# A nanobody against a winged helix protein

The target is a winged helix DNA-binding domain-containing protein. The site spans one face of a helix, the neighbouring strands and their loops.

Target sequence: MYNELDPVLSTPVRLAVVSALIKMKQADFSYLMEITKTTQGNLSHQLKKLNEAEYIEVIKTFKGNYPHTICKLTAKGRKAFEKYVEDIKKYLHL

Starting nanobody: QVQLVETGGGLVQPGGSLRLSCTASGFISKHSSTTWYRQAPGKQRELVAVINSLDGSTNYTDSVRGRFTISRDNTKNMVYLQMNSLKPEDTAVYYCNVIFNDSWGQGTQVTVSS

A model of the two together, with the target as the first chain:
Amino acid sequence: MYNELDPVLSTPVRLAVVSALIKMKQADFSYLMEITKTTQGNLSHQLKKLNEAEYIEVIKTFKGNYPHTICKLTAKGRKAFEKYVEDIKKYLHL
Amino acid sequence: QVQLVETGGGLVQPGGSLRLSCTASGFISKHSSTTWYRQAPGKQRELVAVINSLDGSTNYTDSVRGRFTISRDNTKNMVYLQMNSLKPEDTAVYYCNVIFNDSWGQGTQVTVSS
């Protein structure tokens, strides 16, 4: 009846990152810091967990001569989020 | 955890070439970018080149663009940095890494003499 919610998506920071990337083509590290309101170290840790799960791609590039980190949602990440939404609807009686 | 091993460094004359190799052991997400950094004495480690896993695109810092080429051999799980037209300013320890990896290898010394 109640399916287990994806543990990778069952933290506020990781859920917020993936939710934002559903709406956006990509997001840089600074934007993700702003919307999650977490520390740089914690965000980096959570992005690593999402990347290890293959839910996001992390692209490193340059903005000027400075390193710039961009995240994008993978097809696997999109499917995982869509399933998470369907599973949580049962908990919310929707 | 990922362990990185860099090889291919050495002493070369200005204008010379070197090819650096990066091997990694342990888990690497197929969605992670692979990077080359360098650190000259008394300076901070700087990003030199990147190859992105998603589209295979490459990016370089301005000082090496046109002289350095990053490439990947997926069959051998290796990443290379071909360094041509080397200058004394390229003297540094060169490190490879993957995104979010906390550990660094020992690096490989590149010295461009005179």
């Amino acid at each position: 009846m109640y399916n287990e919610l994806d543990p990778v998506l069952s933290t506020p920071v990781r859920l917020a990152v993936v939710s934002a990337l559903i709406k956006m083509k990509q997001a840089d590290f600074s934007y993700l810091m702003e919307i999650t309101k977490t520390t740089q170290g914690n965000l980096s840790h959570q992005l690593k967990k999402l990347n290890e799960a293959e839910y996001i791609e992390v692209i490193k590039t340059f903005k000027g001569n400075y390193p710039h980190t961009i995240c994008k949602l993978t097809a696997k990440g999109r499917k995982a989020f869509e399933k998470y939404v369907e599973d949580i609807k049962k908990y919310l009686h929707l | 955890q990922v362990q990185l091993v860099e090889t291919g460094g050495g002493l070369v004359q200005p204008g010379g070439s070197l090819r650096l190799s990066c091997t990694a052991s342990g888990f690497i997400s197929k969605h992670s970018s692979t990077t080359w950094y360098r650190q000259a004495p008394g300076k901070q480690r700087e990003l030199v080149a990147v190859i992105n896993s998603l589209d295979g695109s490459t990016n370089y810092t301005d000082s090496v663009r046109g002289r350095f080429t990053i490439s990947r051999d997926n069959t051998k799980n290796m990443v290379y940095l071909q360094m041509n037209s080397l200058k004394p300013e390229d003297t540094a320890v060169y490190y490879c890494n993957v995104i979010f990896n906390d550990s660094w290898g020992q690096g490989t010394q590149v010295t461009v003499s005179s």

Residues are numbered sequentially along each chain, not by an antibody scheme. Every structure and binding effect here is computed rather than measured.

## CDR1 beside the helix

Problem: What does S29R, in CDR1, do to the starting design?

Solution: It is predicted to be tolerated, without gain, and is not kept. Binder S29 rests against target N51 and hydrogen-bonds to its backbone, whereas arginine only grazes target N51 and E52. Binder H31 also loses contact with target E57, V58 and T74, so the contacts do not explain the neutral result.

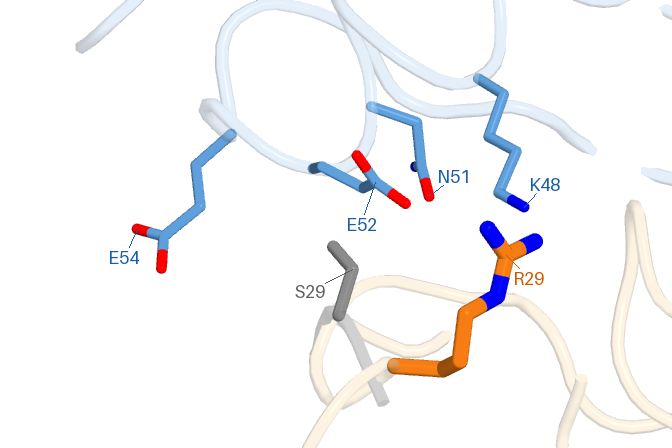
S29R near target N51 and E52, with the old side chain gray, the new one orange and target residues blue. Dashes in these pictures mark polar contacts in a single prediction; only those that persist from model to model count as bonds in the text.

Problem: How does H31Y, in the same loop, fare?

Solution: The modelled interface improves, and this variant becomes the running best. Like histidine, tyrosine lies against target E54, E57 and T74 and pairs its backbone with target V58. Its backbone also gains a hydrogen bond to target N51, perhaps because the larger ring seats the loop better.

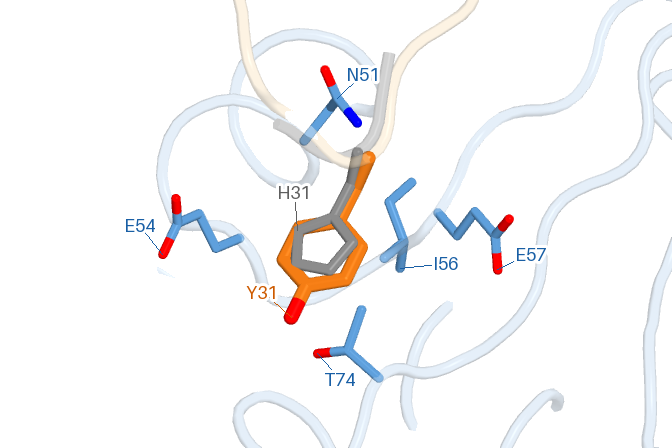
H31Y among target N51, E54, E57 and T74.

## CDR3 and CDR1 between helix and strand

Problem: What follows from F100R, in CDR3?

Solution: The variant is less likely to bind, by the model. Phenylalanine covers target L47, K48 and V58, a largely nonpolar patch if the lysine's stem is included. Arginine leaves it to hydrogen-bond with target S44 and brings positive charge near target K60.

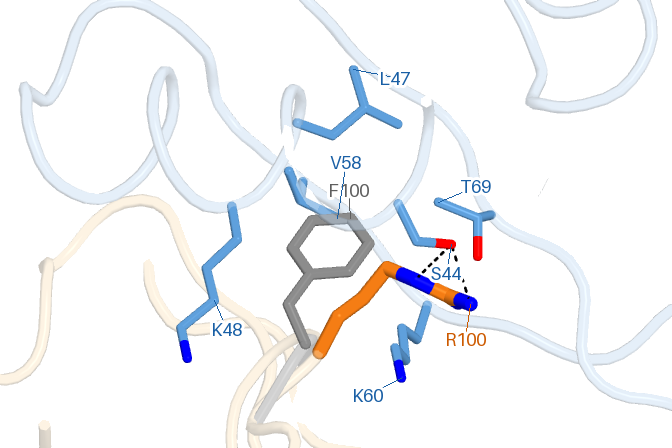
F100R with target S44, L47, K48, V58 and K60.

Problem: How does S32H, in CDR1, compare with the running best?

Solution: It is predicted to be damaging. Serine only brushes target N51 and V58, and histidine adds little. Binder Y31 loses its backbone bond to target V58, and binder D55 nears the like-charged target E57, suggesting that the bulk displaces the loop.

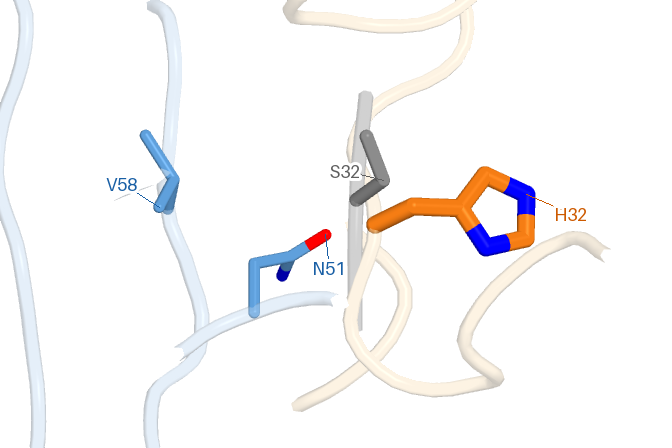
S32H beside target N51 and V58.

Problem: What happens when S29A removes a CDR1 hydroxyl?

Solution: The modelled interface deteriorates. In the running best, serine hardly reaches target N51 and E54. Alanine settles against N51 and binder K30 meets target E54, but binder D55 approaches target E57. That repulsion may contribute, though the contacts give no clear explanation.

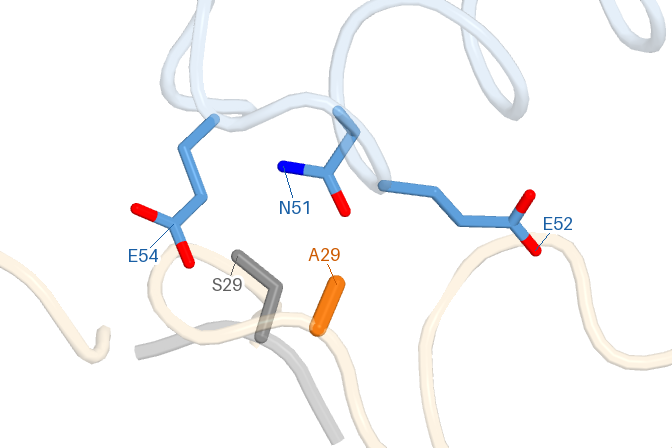
S29A near target N51, E52 and E54.

Problem: What comes of enlarging the CDR3 ring with F100W?

Solution: By the model, binding becomes less likely. Tryptophan keeps the contacts with target L47, K48 and V58, reaches N51, and adds hydrogen bonds to S44 and K48. These gains leave the decline unexplained: more contacts need not mean a better design.

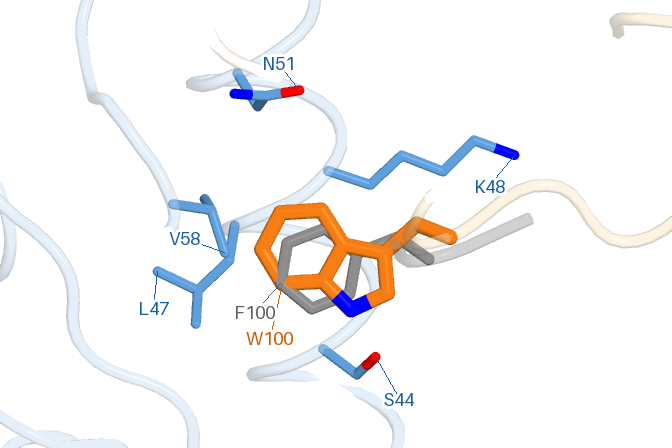
F100W with target S44, L47, K48, N51 and V58.

Problem: And a smaller, polar side chain, with F100N?

Solution: This mutation is predicted to be damaging. Asparagine touches target K48 but gives up target L47 and V58, while the binder's own L47 parts from target K60. Lost nonpolar packing is a plausible cause.

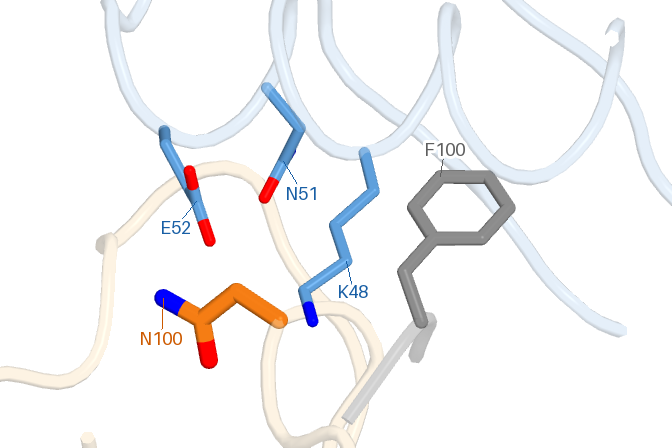
F100N near target K48, N51 and E52, with the old binder laid onto the new pose.

Problem: How does S32M, a flexible side chain in CDR1, fare?

Solution: The modelled interface deteriorates. Methionine merely skims target N51, and binder L47 loses target K60. As with histidine, the backbone bond between binder Y31 and target V58 disappears, suggesting that position 32 needs to stay small.

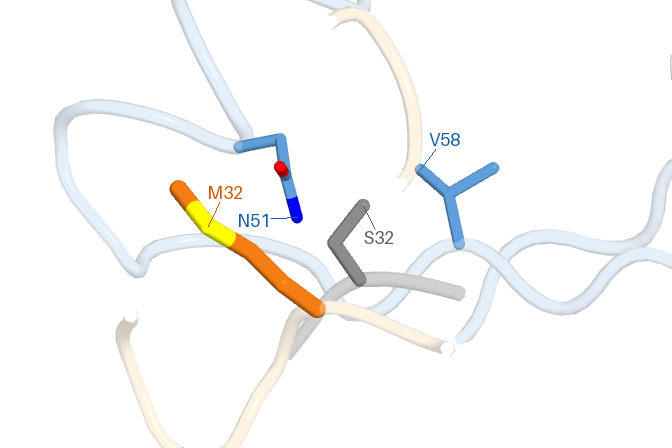
S32M beside target N51 and V58.

Problem: What is the effect of F100V, in CDR3?

Solution: The model makes this variant less likely to bind. Valine meets target K48 and N51 but not L47 or V58, and binder S33 loses its hydrogen bond to target V58. Hydrophobicity without the ring's reach appears insufficient.

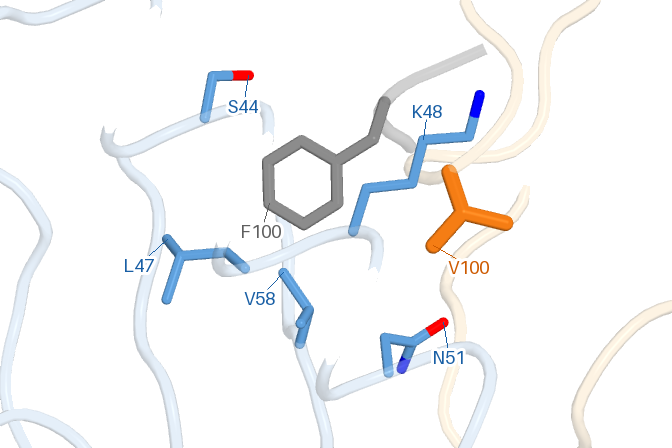
F100V with target L47, K48, N51 and V58.

## CDR2 and CDR1 along the strand

Problem: What does V50W, in CDR2, do?

Solution: The modelled interface deteriorates sharply. Valine sits against target K60, and tryptophan extends to target T61 and F62. Despite some new contacts elsewhere, binder L47 loses target K60 and F62, and binder S33 loses its bond to target V58. The large ring probably crowds out its neighbours.

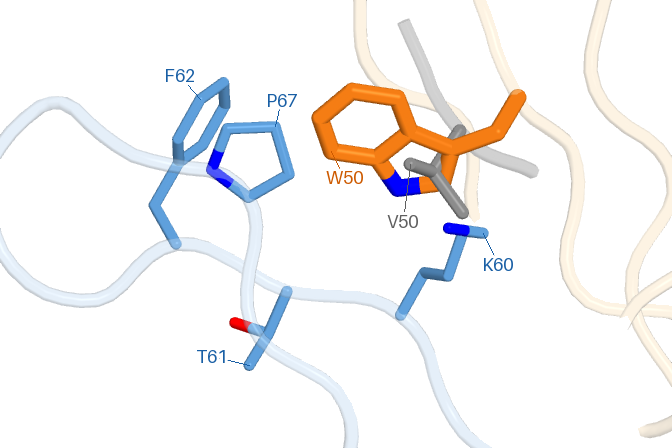
V50W with target K60, T61, F62 and P67.

Problem: What results when S33T adds a methyl group in CDR1?

Solution: It is predicted to be advantageous and joins H31Y in the running best. Threonine preserves serine's hydrogen bonds to the backbone of target V58 and K60 and adds packing against K60. The methyl seems to fill space without disturbing the hydroxyl.

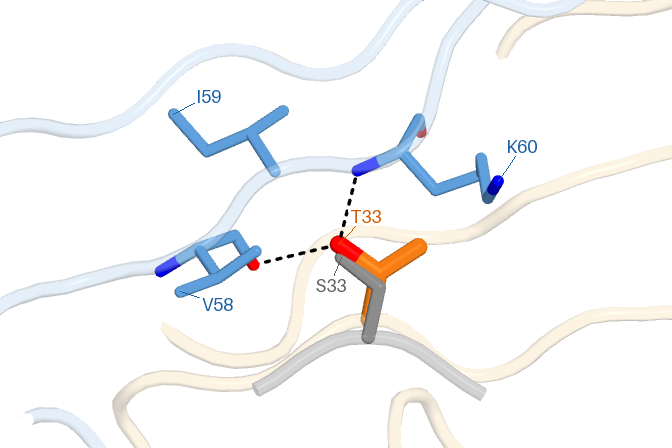
S33T alongside target V58, I59 and K60.

Problem: How does this running best respond to Y31F, in CDR1?

Solution: It becomes much less likely to bind, by the model. Phenylalanine retains only target E54, losing E57, T74 and the hydrogen bonds to N51 and V58. Binder T33 and T35 also lose target K60. The bonds lost at position 31 belong to its backbone, so the missing hydroxyl does not directly explain them.

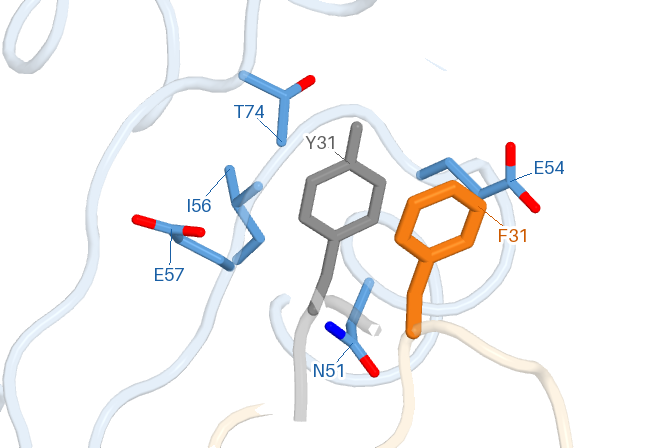
Y31F among target N51, E54, E57 and T74.

Problem: What does a positive charge in CDR2, through N52R, bring?

Solution: The modelled interface improves, and N52R is carried forward with H31Y and S33T. Asparagine's hydrogen bond to target E57 gives way to a salt bridge, and arginine's long chain lies against target I59. These gains apparently outweigh the nearby positive charge of target K72.

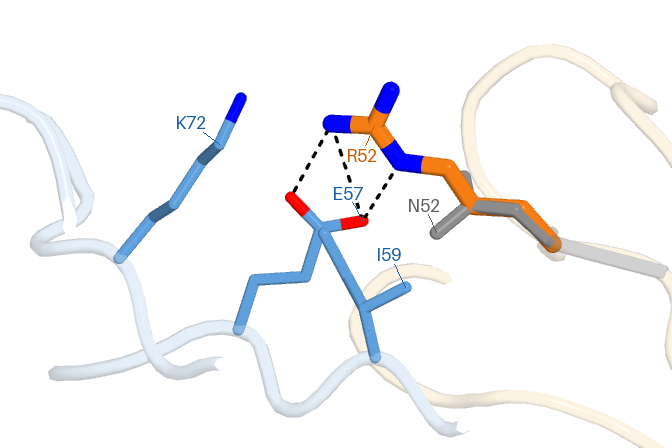
N52R with target E57, I59 and K72.

Problem: With binder R52 in place, what does Y31F do?

Solution: It is now predicted to be tolerated, though the running best keeps tyrosine. Phenylalanine preserves the packing against target E54, E57 and T74 and the bonds to N51 and V58. Binder R52 may steady the pose enough to make the hydroxyl dispensable, so a mutation's effect can depend on its background.

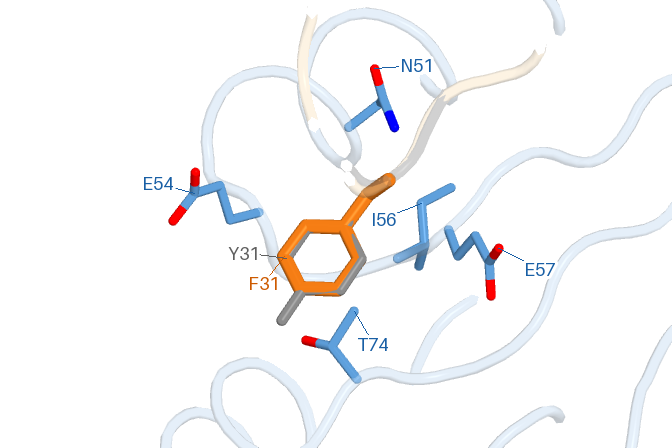
Y31F beside target N51, E54, E57 and T74.

Problem: What happens when T33V swaps a CDR1 hydroxyl for a methyl?

Solution: The mutation is predicted to be severely damaging. Valine has nearly threonine's shape but cannot hydrogen-bond to the backbone of target V58 and K60, and it scarcely meets the strand. Binder T35 loses target K60, and binder R52 loses target I59. The hydroxyl probably anchors this region.

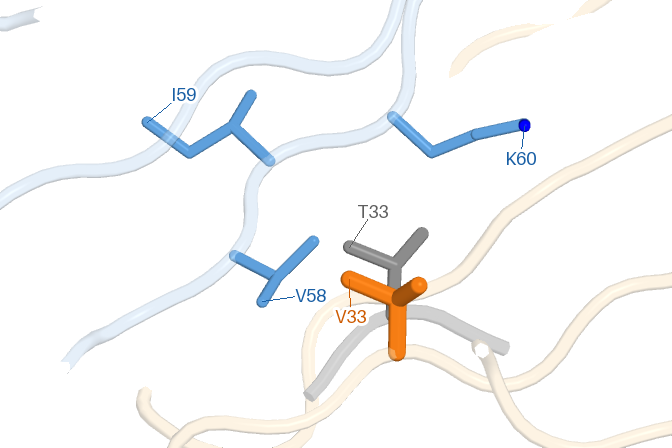
T33V alongside target V58, I59 and K60.

## CDR3 at the helix face

Problem: How does F100Y, which adds a hydroxyl to the CDR3 ring, fare?

Solution: The modelled interface is essentially unchanged, and phenylalanine stays. Both rings cover target L47, K48, N51 and V58, and the hydroxyl gains no hydrogen bond to the target.

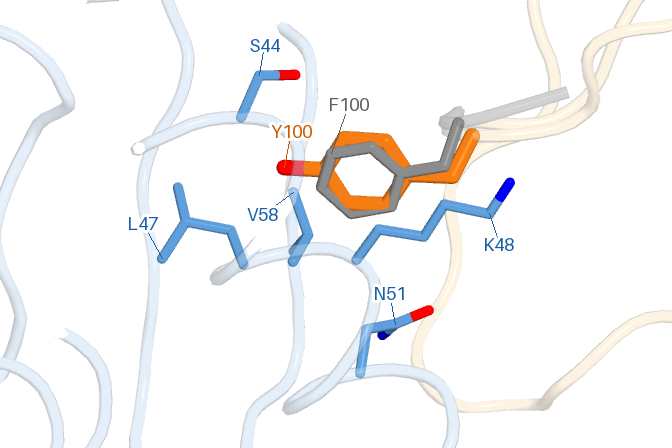
F100Y with target L47, K48, N51 and V58.

Problem: What about a negative charge there, with F100E?

Solution: Binding is less likely, by the model. Glutamate forms no salt bridge with target K48 and only grazes target N51, while binder L47 loses target K60. A charged group seems a poor substitute for the ring's packing.

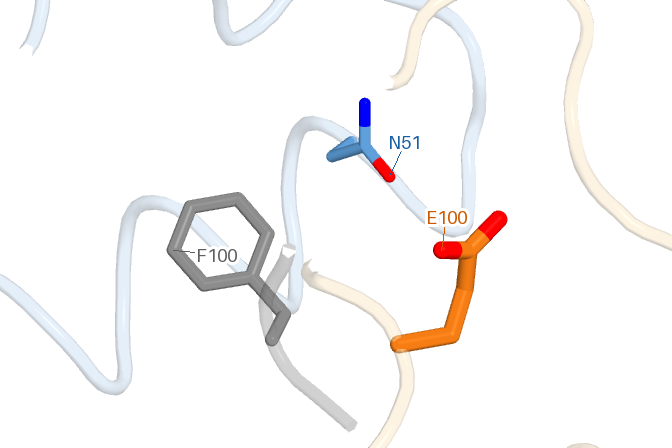
F100E near target N51, with the old binder laid onto the new pose.

## The whole interface

The best design carries H31Y, S33T and N52R. By the model, it is far more likely to bind than the starting nanobody, and its interface is predicted with confidence.

Final sequence: QVQLVETGGGLVQPGGSLRLSCTASGFISKYSTTTWYRQAPGKQRELVAVIRSLDGSTNYTDSVRGRFTISRDNTKNMVYLQMNSLKPEDTAVYYCNVIFNDSWGQGTQVTVSS

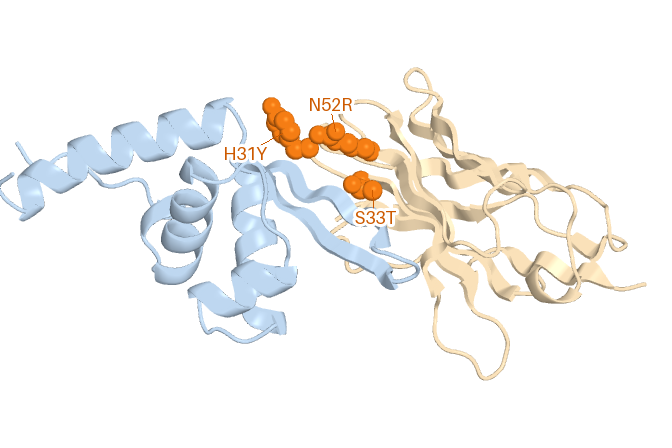
The final complex, with the target pale blue, the binder pale orange and the mutated side chains as orange spheres.

The predictions favor a binder that follows the target strand from E57 to F62. In CDR1, they favor tyrosine at 31, with phenylalanine tolerated only once R52 is present, and threonine at 33, whose hydroxyl bonds to the target backbone. Arginine at binder position 52 pairs with target E57, and phenylalanine or tyrosine at 100 covers the patch between helix and strand. Binder L47, N59, T61 and D62 extend the interface around target F62 and N65, though no variant tests them.

The predictions disfavor bulk at binder positions 32 and 50, alanine at 29, loss of the hydroxyl at 33, and charged, smaller or oversized side chains at 100.